An isoleucine partway along a helix sits at the center of this site on exosome complex component RRP46, and both chains of the starting antibody Fv reach it. All structures and outcomes here are computed rather than measured, with each effect drawn from a comparison of predicted interfaces.

Target: MALMDAGLPLHFLFCGVTCALNPDGHLTLDPNTKQQKESRAVLTFAIESTENKVLTVFSRGTYSTTELQQSIAVAQIAAQKIFTFYRDSVRRRYSKS

Starting Fv: VH: QVQLVQSGAEVKKPGSSVKVSCKASGGSYKIFAISWVRQAPGQGLEWMGWIFFNVDLPNYAQKFQGRVIITADESSNTAYMELNSLKSEDTAVYYCAKLELLYDFNINFNPYLLMDIWGQGTMVTVSS VL: DIVLTQTPLSLPVSLGDQASISCRSSQSLLSSNGNTLLHWYLQKPGQSPKLLIYKVSDRYSGVPDRFSGSGSGTDFTLKISRVEAEDLGVYFCSQSLNYESFTFGAGTKLELK

The predicted pose of the binder on its target:
């Protein structure tokens, strides 16, 4: 639609990003059920697109303050790539190829 | 004490590719991320991109999109920067730098990043 | 991209002089969490850059207290209270406000008269 091409809906997006933290501290993005069951912790972040803020955190398991901060940074950057991909896909759909 | 040791100097022809390695060593400290910066002779510093060491999420400077591939191998503690379609203006010293995550007690705000420890540099010369 | 403009580009000094280097940003470097993300590096001849000052005024580990940083918003200053021979080299300011685009100033060469 023309309003969406003007970018108004593209300015406010949100997505969920899930990380699994394995026992040795390695992070897995978008873990499957097995990866989550084998992990020390699972963290899910709801992230909005305008200020890249974490709106909500749901987690289970154990992690340090440092591991939490690293997971937030990973999730925020992953979310930005998702927002960019979505915006590019919408632009291609509503513009000439 | 963390040290970053880069691969040796390279001489390349235009149109070819180069892959520079950066190995982290010296202590039990896990590296969070590695950044790549280059410096042409007599010129300033130009950021190229960065990657998390144990998560395959590279970030590239817009200028290098499509020509640069940044990877990391957690098992060998080594990051790589590959630059394709080399031109004479790509002649530079290429540095890796440890990208440290900084934060305060308020976890609701975005963390910020800082390049603190740099490798010794790798001279790449592109000439016919 | 955020442009950082350093002045002067060359700063001749005598040992023991006070030195002052300016960095101006094309936009505010104040982040949403209240941190100002302006940093200073020293590159000695033949060496890689080394971190001196981060977040405007915080000295990195091992950096002598003769180095001090100040400023806010778009205008920043690095001062060396008493220049020593080991301080000679090129000083770069840098910003990390946008993690998709880190930029550097062109550098200020601190050299003997």

Numbering runs sequentially along each chain. That isoleucine, target Ile77, meets heavy-chain Trp50 and Phe52 in CDR-H2 and light-chain Tyr99 in CDR-L3. Each variant is compared with the parent sequence, the best design so far, which stays unchanged unless noted.

The first variant changes heavy-chain Phe52 to Ile, Leu57 to Arg and Asp104 to Asn, plus light-chain Tyr99 to Met. Both aromatics touch target Ile77, the leucine meets target Leu29, Ala78 and Lys81, and the aspartate has no steady partner. It ranks worse. No reliable pose emerges, perhaps because two rings are lost and arginine approaches a lysine.

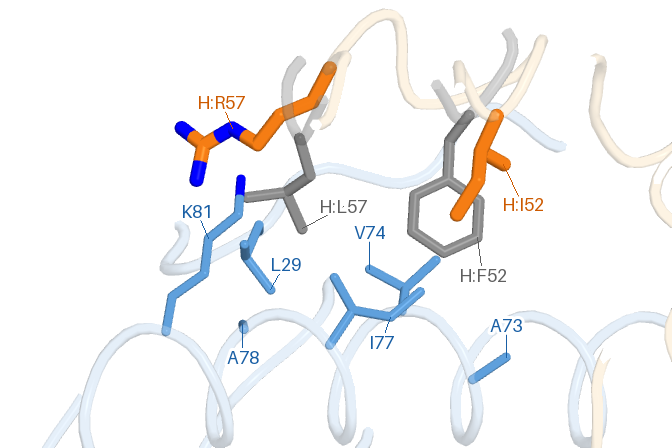
Heavy-chain Leu57 to Arg and Phe52 to Ile near target Leu29, Ile77 and Lys81, with old side chains gray, new ones orange and target residues blue. These views use one predicted model apiece and draw its polar contacts as dashes; the text goes by what most predictions agree on, which may be fewer bonds.

Next, heavy-chain Pro58, whose backbone hydrogen-bonds to target Lys81, goes to Glu, and noncontacting light-chain Thr36 to Asn. Predicted affinity is higher, and both are kept. The backbone bond persists and light-chain Glu100 gains target Thr84, but neither new side chain makes a contact that explains the gain.

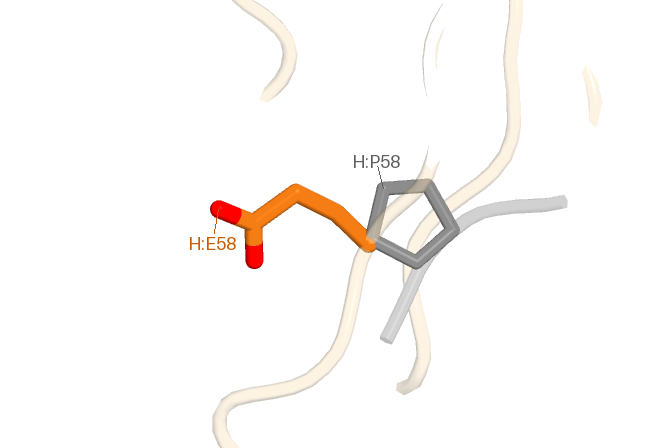
Heavy-chain Pro58 to Glu, with no target residue close enough to draw.

Heavy-chain Val55 to Tyr, Asn59 to Tyr, Asn110 to His and Pro111 to Ser alter contacts with target Leu27, Lys81, Glu51 and Ala73, respectively. This is predicted to impair binding greatly. Both tyrosines find packing, but histidine loses the asparagine's hydrogen bonds and serine only grazes the helix, suggesting a loosened CDR-H3.

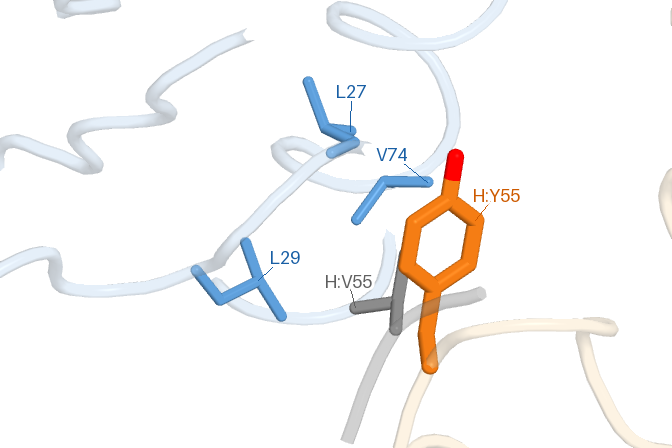
Heavy-chain Val55 to Tyr beside target Leu27, Leu29 and Val74.

Within CDR-H3, heavy-chain Leu101, resting on target Ala73, goes to Lys, and heavy-chain Asn108, brushing target Lys53, to Met. The pair ranks worse. Methionine gains target Val54, but heavy-chain Asn110 loses its bond to target Glu51, and placing a charge against the alanine may be costly.

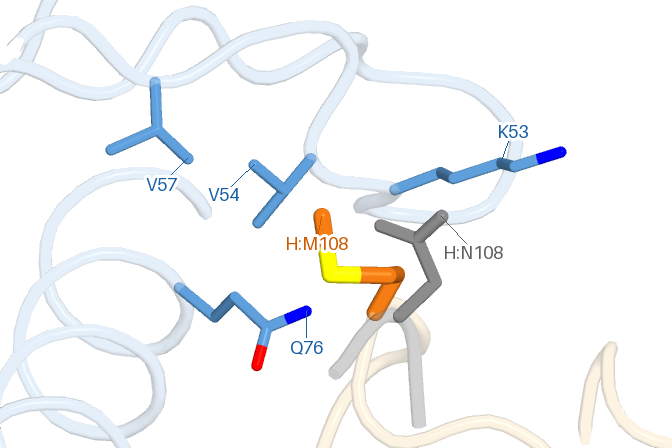
Heavy-chain Asn108 to Met near target Lys53, Val54 and Gln76.

Another variant takes heavy-chain Ile31 to Leu, Val55 to Leu, Leu101 to Val and Leu113 to Met. The first has no steady contact, the second meets target Leu27 and Val74, the third meets Ala73, and the fourth skims Ile77. The set is predicted to improve binding and is carried forward. Heavy-chain Leu31 now reaches target Gln70 and Val74, while heavy-chain Val101 and Met113 settle against target Ile77, probably giving a closer hydrophobic fit.

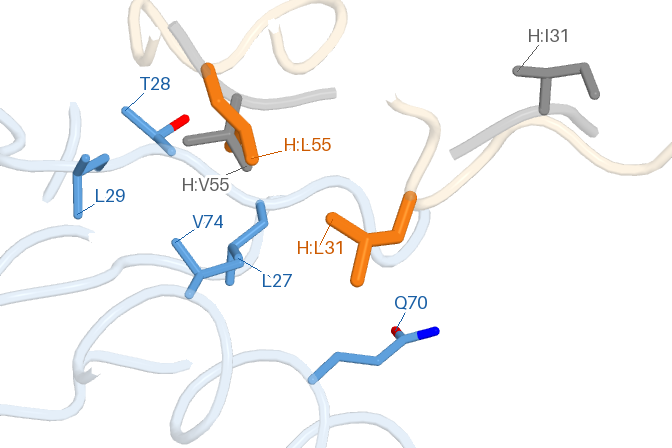
Heavy-chain Val55 to Leu and Ile31 to Leu near target Leu27, Gln70 and Val74.

Heavy-chain Phe52 to Leu and Asn108 to Val come with light-chain Tyr99 to Leu and Glu100 to Asp. The rings lie on target Ile77, the asparagine grazes Val54, and the glutamate hydrogen-bonds to Thr84. Predicted affinity is much lower. Heavy-chain Leu52 scarcely reaches the target, light-chain Leu99 loses target Gln80, and the aspartate makes no steady contact, so these side chains may be too short.

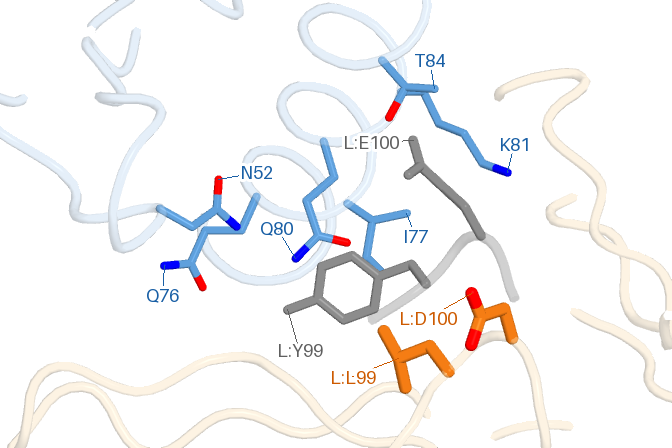
Light-chain Tyr99 to Leu and Glu100 to Asp near target Ile77, Gln80 and Thr84.

Heavy-chain Leu31 to Asp, Leu55 to Ile, Tyr103 to Leu and Pro111 to Tyr replace two residues on target Val74 and two on target Ala73. The variant ranks far worse and cannot be placed with confidence. Charge beside the valine or bulk in the proline's place could be responsible.

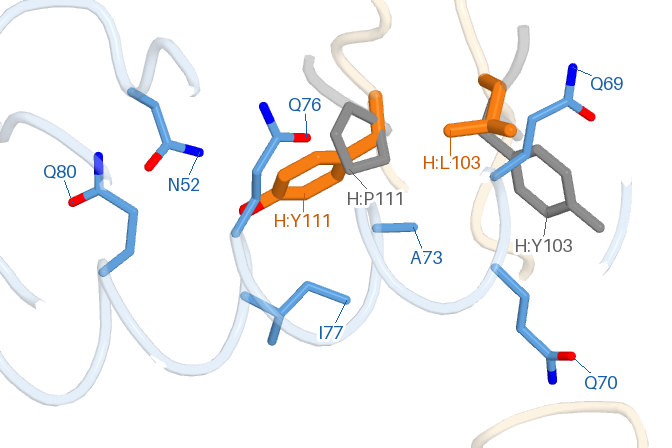
Heavy-chain Tyr103 to Leu and Pro111 to Tyr near target Gln69, Ala73 and Gln76.

Now take heavy-chain Phe109 to Gly, Asn110 to Arg and Pro111 to Ala, with light-chain Glu100 to Leu. In order, the old residues brush target Gln76, hydrogen-bond to Glu51, rest on Ala73 and Gln76, and hydrogen-bond to Thr84. This is predicted to boost binding and becomes the parent sequence. Leucine spans target Gln80, Lys81 and Thr84, plausibly using their nonpolar carbons, and alanine's backbone bonds to target Gln76. No single replacement can take the credit.

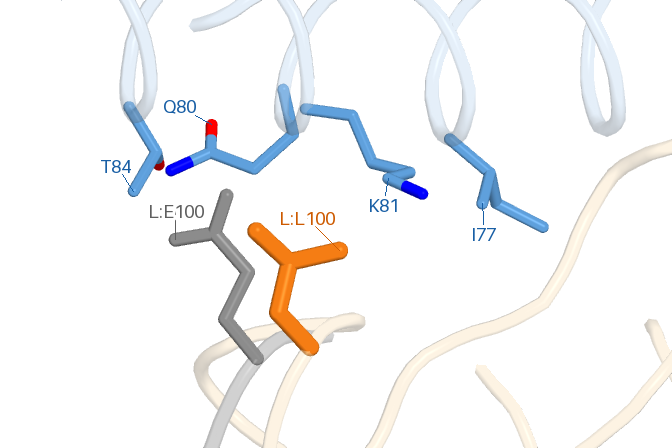
Light-chain Glu100 to Leu beside target Gln80, Lys81 and Thr84.

Heavy-chain Phe52 to Leu returns with light-chain Ser32 to Gln, Tyr99 to Asp and Leu100 to Pro. The serine hydrogen-bonds to target Glu51, and the others cover the target helix between Gln76 and Thr84. Predicted binding falls sharply. The hydrogen bond and most of that packing disappear, which likely explains the drop.

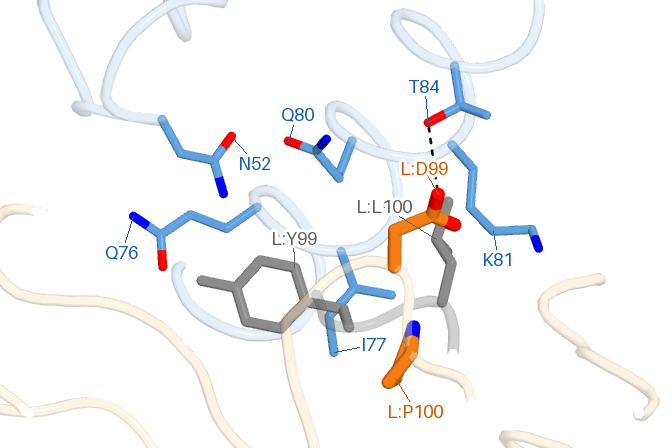
Light-chain Tyr99 to Asp and Leu100 to Pro near target Ile77, Gln80 and Thr84.

Heavy-chain Phe52 to Asp and light-chain Leu100 to Arg change the residues lying on target Ile77 and on target Gln80, Lys81 and Thr84. The result ranks far worse, with no dependable pose. Aspartate presumably suits the isoleucine poorly, and arginine may repel the lysine.

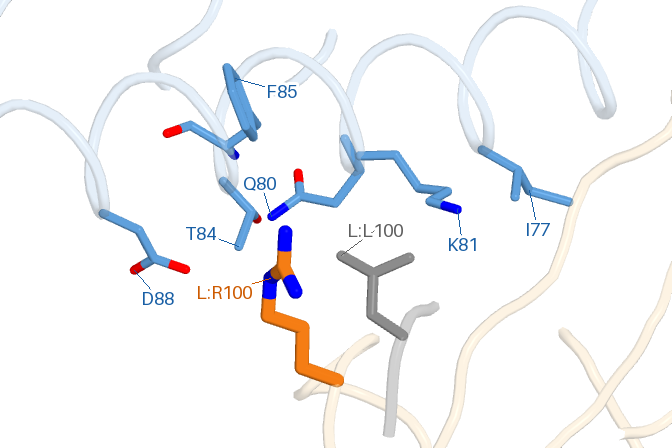
Light-chain Leu100 to Arg, laid onto the earlier design's pose, near target Gln80, Lys81 and Thr84.

Heavy-chain Leu57, against target Leu29, goes to Ala, while heavy-chain Arg110, just reaching target Gln76, goes to Asp. Together they are predicted to diminish binding greatly. The pose is uncertain, so lost hydrophobic bulk and the charge reversal both remain candidates.

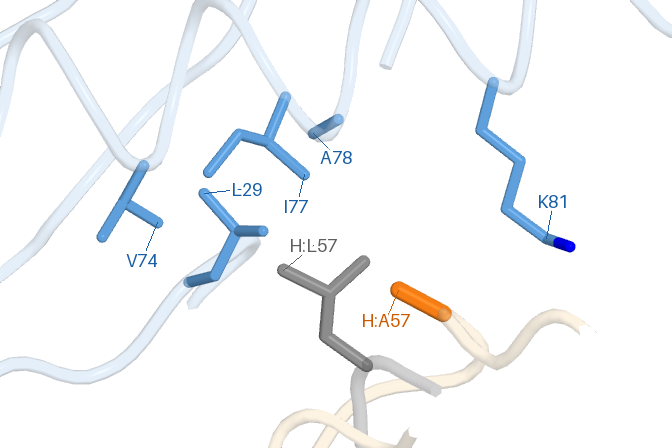
Heavy-chain Leu57 to Ala near target Leu29, Ala78 and Lys81.

Heavy-chain Val101 to Asp, Arg110 to Trp and Ala111 to Asp affect contacts around target Ala73 and Gln76, and accompany light-chain Leu100 to Phe, near target Lys81. Predicted affinity is far lower. The antibody docks differently, with the phenylalanine on target Gln70, Ala73 and Val74. Despite a new salt bridge to target Lys81, the shift suggests that the original fit cannot accommodate this much charge and bulk.

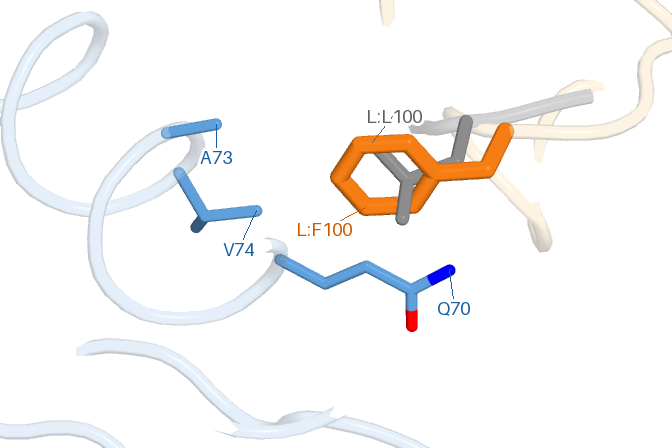
Light-chain Leu100 to Phe near target Gln70, Ala73 and Val74, with the old binder laid onto the new pose.

In CDR-H2, heavy-chain Phe52 to Lys and Leu57 to Val replace partners of target Ile77 and Leu29. This ranks far worse. The pose changes, carrying the valine to target Gln69 and Gln70, which hints that the original hydrophobic pair helps position the loop.

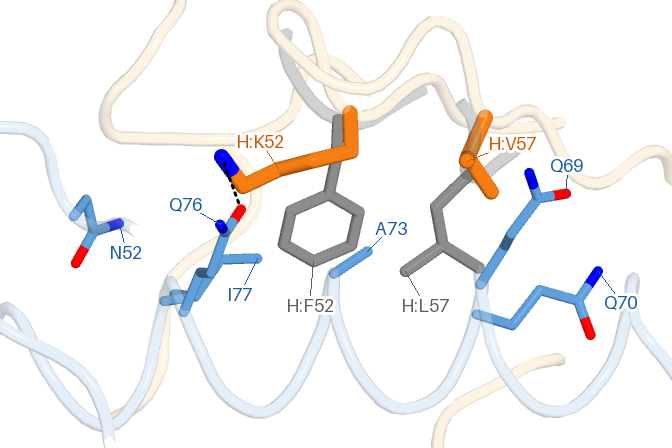
Heavy-chain Leu57 to Val and Phe52 to Lys near target Gln69, Gln70 and Ile77, with the old binder laid onto the new pose.

Heavy-chain Val101 to Ser, Phe105 to Ile and Asn108 to Leu are combined with light-chain Tyr99 to His. The valine grazes target Ala73 and Ile77, while the others meet target Gln69, Lys53 and the Ile77 patch, respectively. Modelled affinity drops steeply. Isoleucine and leucine make only glancing contacts and histidine misses target Gln80, so thinner packing probably outweighs serine's new backbone contact, a hydrogen bond to target Gln69.

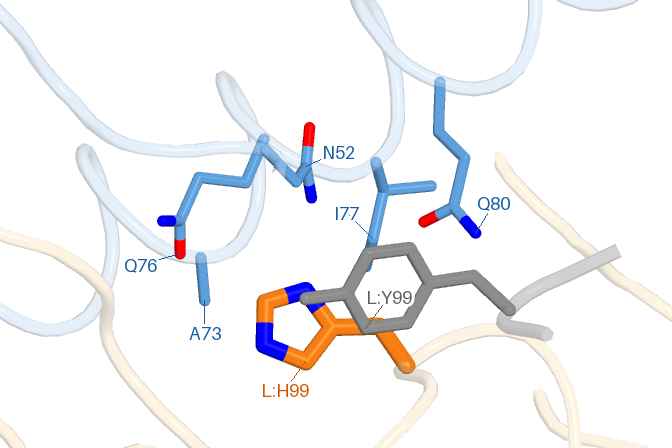
Light-chain Tyr99 to His beside target Gln76, Ile77 and Gln80.

Heavy-chain Asn54, skimming target Leu27, goes to Val, and heavy-chain Tyr103, on target Gln69 and Ile72, to Glu. The pair is predicted to impair binding severely. Valine adds no contact, glutamate misses target Ile72, and heavy-chain Lys30 loses its bond to target Asp24. Losing the ring is a plausible cause, though it is not isolated.

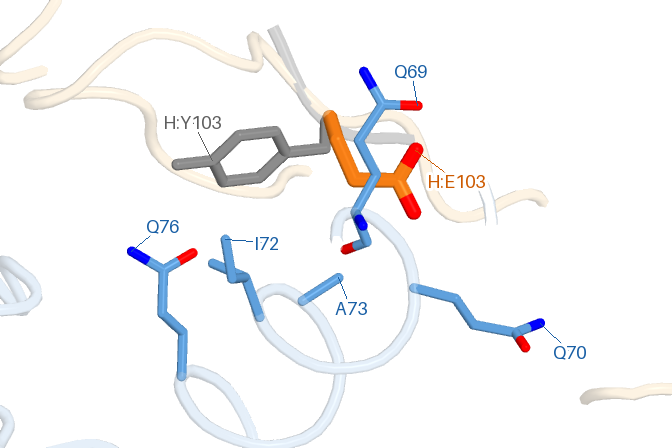
Heavy-chain Tyr103 to Glu near target Gln69 and Ile72.

Heavy-chain Asn59 to Tyr and Phe105 to Leu join light-chain Asn98 to Ser and Leu100 to Gly. The asparagines brush target Lys81 and Gln80, the phenylalanine meets Gln69, and the leucine covers Gln80, Lys81 and Thr84. The variant ranks worse. Tyrosine gains packing on target Lys81 and the Gln69 contact survives, but this apparently cannot offset both light-chain positions losing touch.

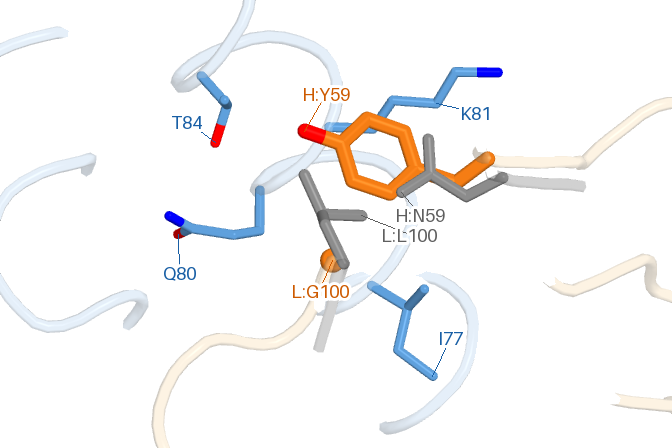
Light-chain Leu100 to Gly and heavy-chain Asn59 to Tyr near target Gln80, Lys81 and Thr84.

The best design carries heavy-chain Leu31, Leu55, Glu58, Val101, Gly109, Arg110, Ala111 and Met113, with light-chain Asn36 and Leu100. It ranks far better than the start, and its interface is confidently predicted.

Final Fv: VH: QVQLVQSGAEVKKPGSSVKVSCKASGGSYKLFAISWVRQAPGQGLEWMGWIFFNLDLENYAQKFQGRVIITADESSNTAYMELNSLKSEDTAVYYCAKLEVLYDFNINGRAYMLMDIWGQGTMVTVSS VL: DIVLTQTPLSLPVSLGDQASISCRSSQSLLSSNGNNLLHWYLQKPGQSPKLLIYKVSDRYSGVPDRFSGSGSGTDFTLKISRVEAEDLGVYFCSQSLNYLSFTFGAGTKLELK

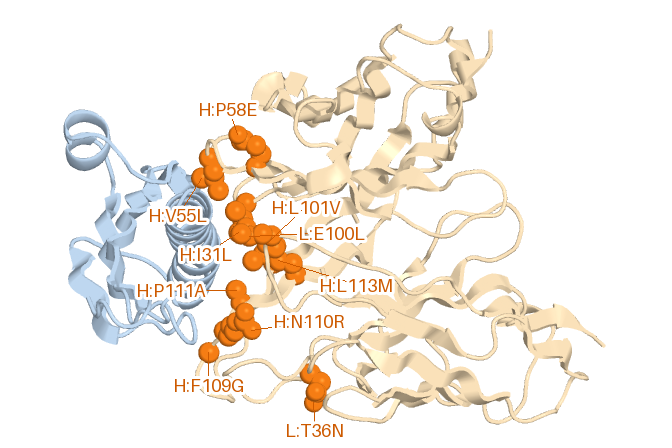
The final complex, with the target pale blue, the binder pale orange and side chains that differ from the start as orange spheres.

The predictions favor surrounding target Ile77 with large aromatic or nonpolar side chains: heavy-chain Trp50, Phe52 and Met113, and light-chain Tyr99. Leucines suit the flanks, with heavy-chain positions 31, 55 and 57 covering target Val74, Leu27 and Leu29, and light-chain position 100 lying along target Gln80, Lys81 and Thr84. They also favor rings at heavy-chain 103 and 105 near target Gln69, and a compact nonpolar residue at heavy-chain 111 against target Ala73. Heavy-chain Lys30 and light-chain Ser32 add hydrogen bonds to the backbones of target loops.

Because replacements always come in groups, these preferences are inferences. The most consistent warning is that every variant replacing heavy-chain Phe52 or light-chain Tyr99 ranks lower. More broadly, the predictions argue against stripping bulk from these contacts or placing charge against the helix's hydrophobic face.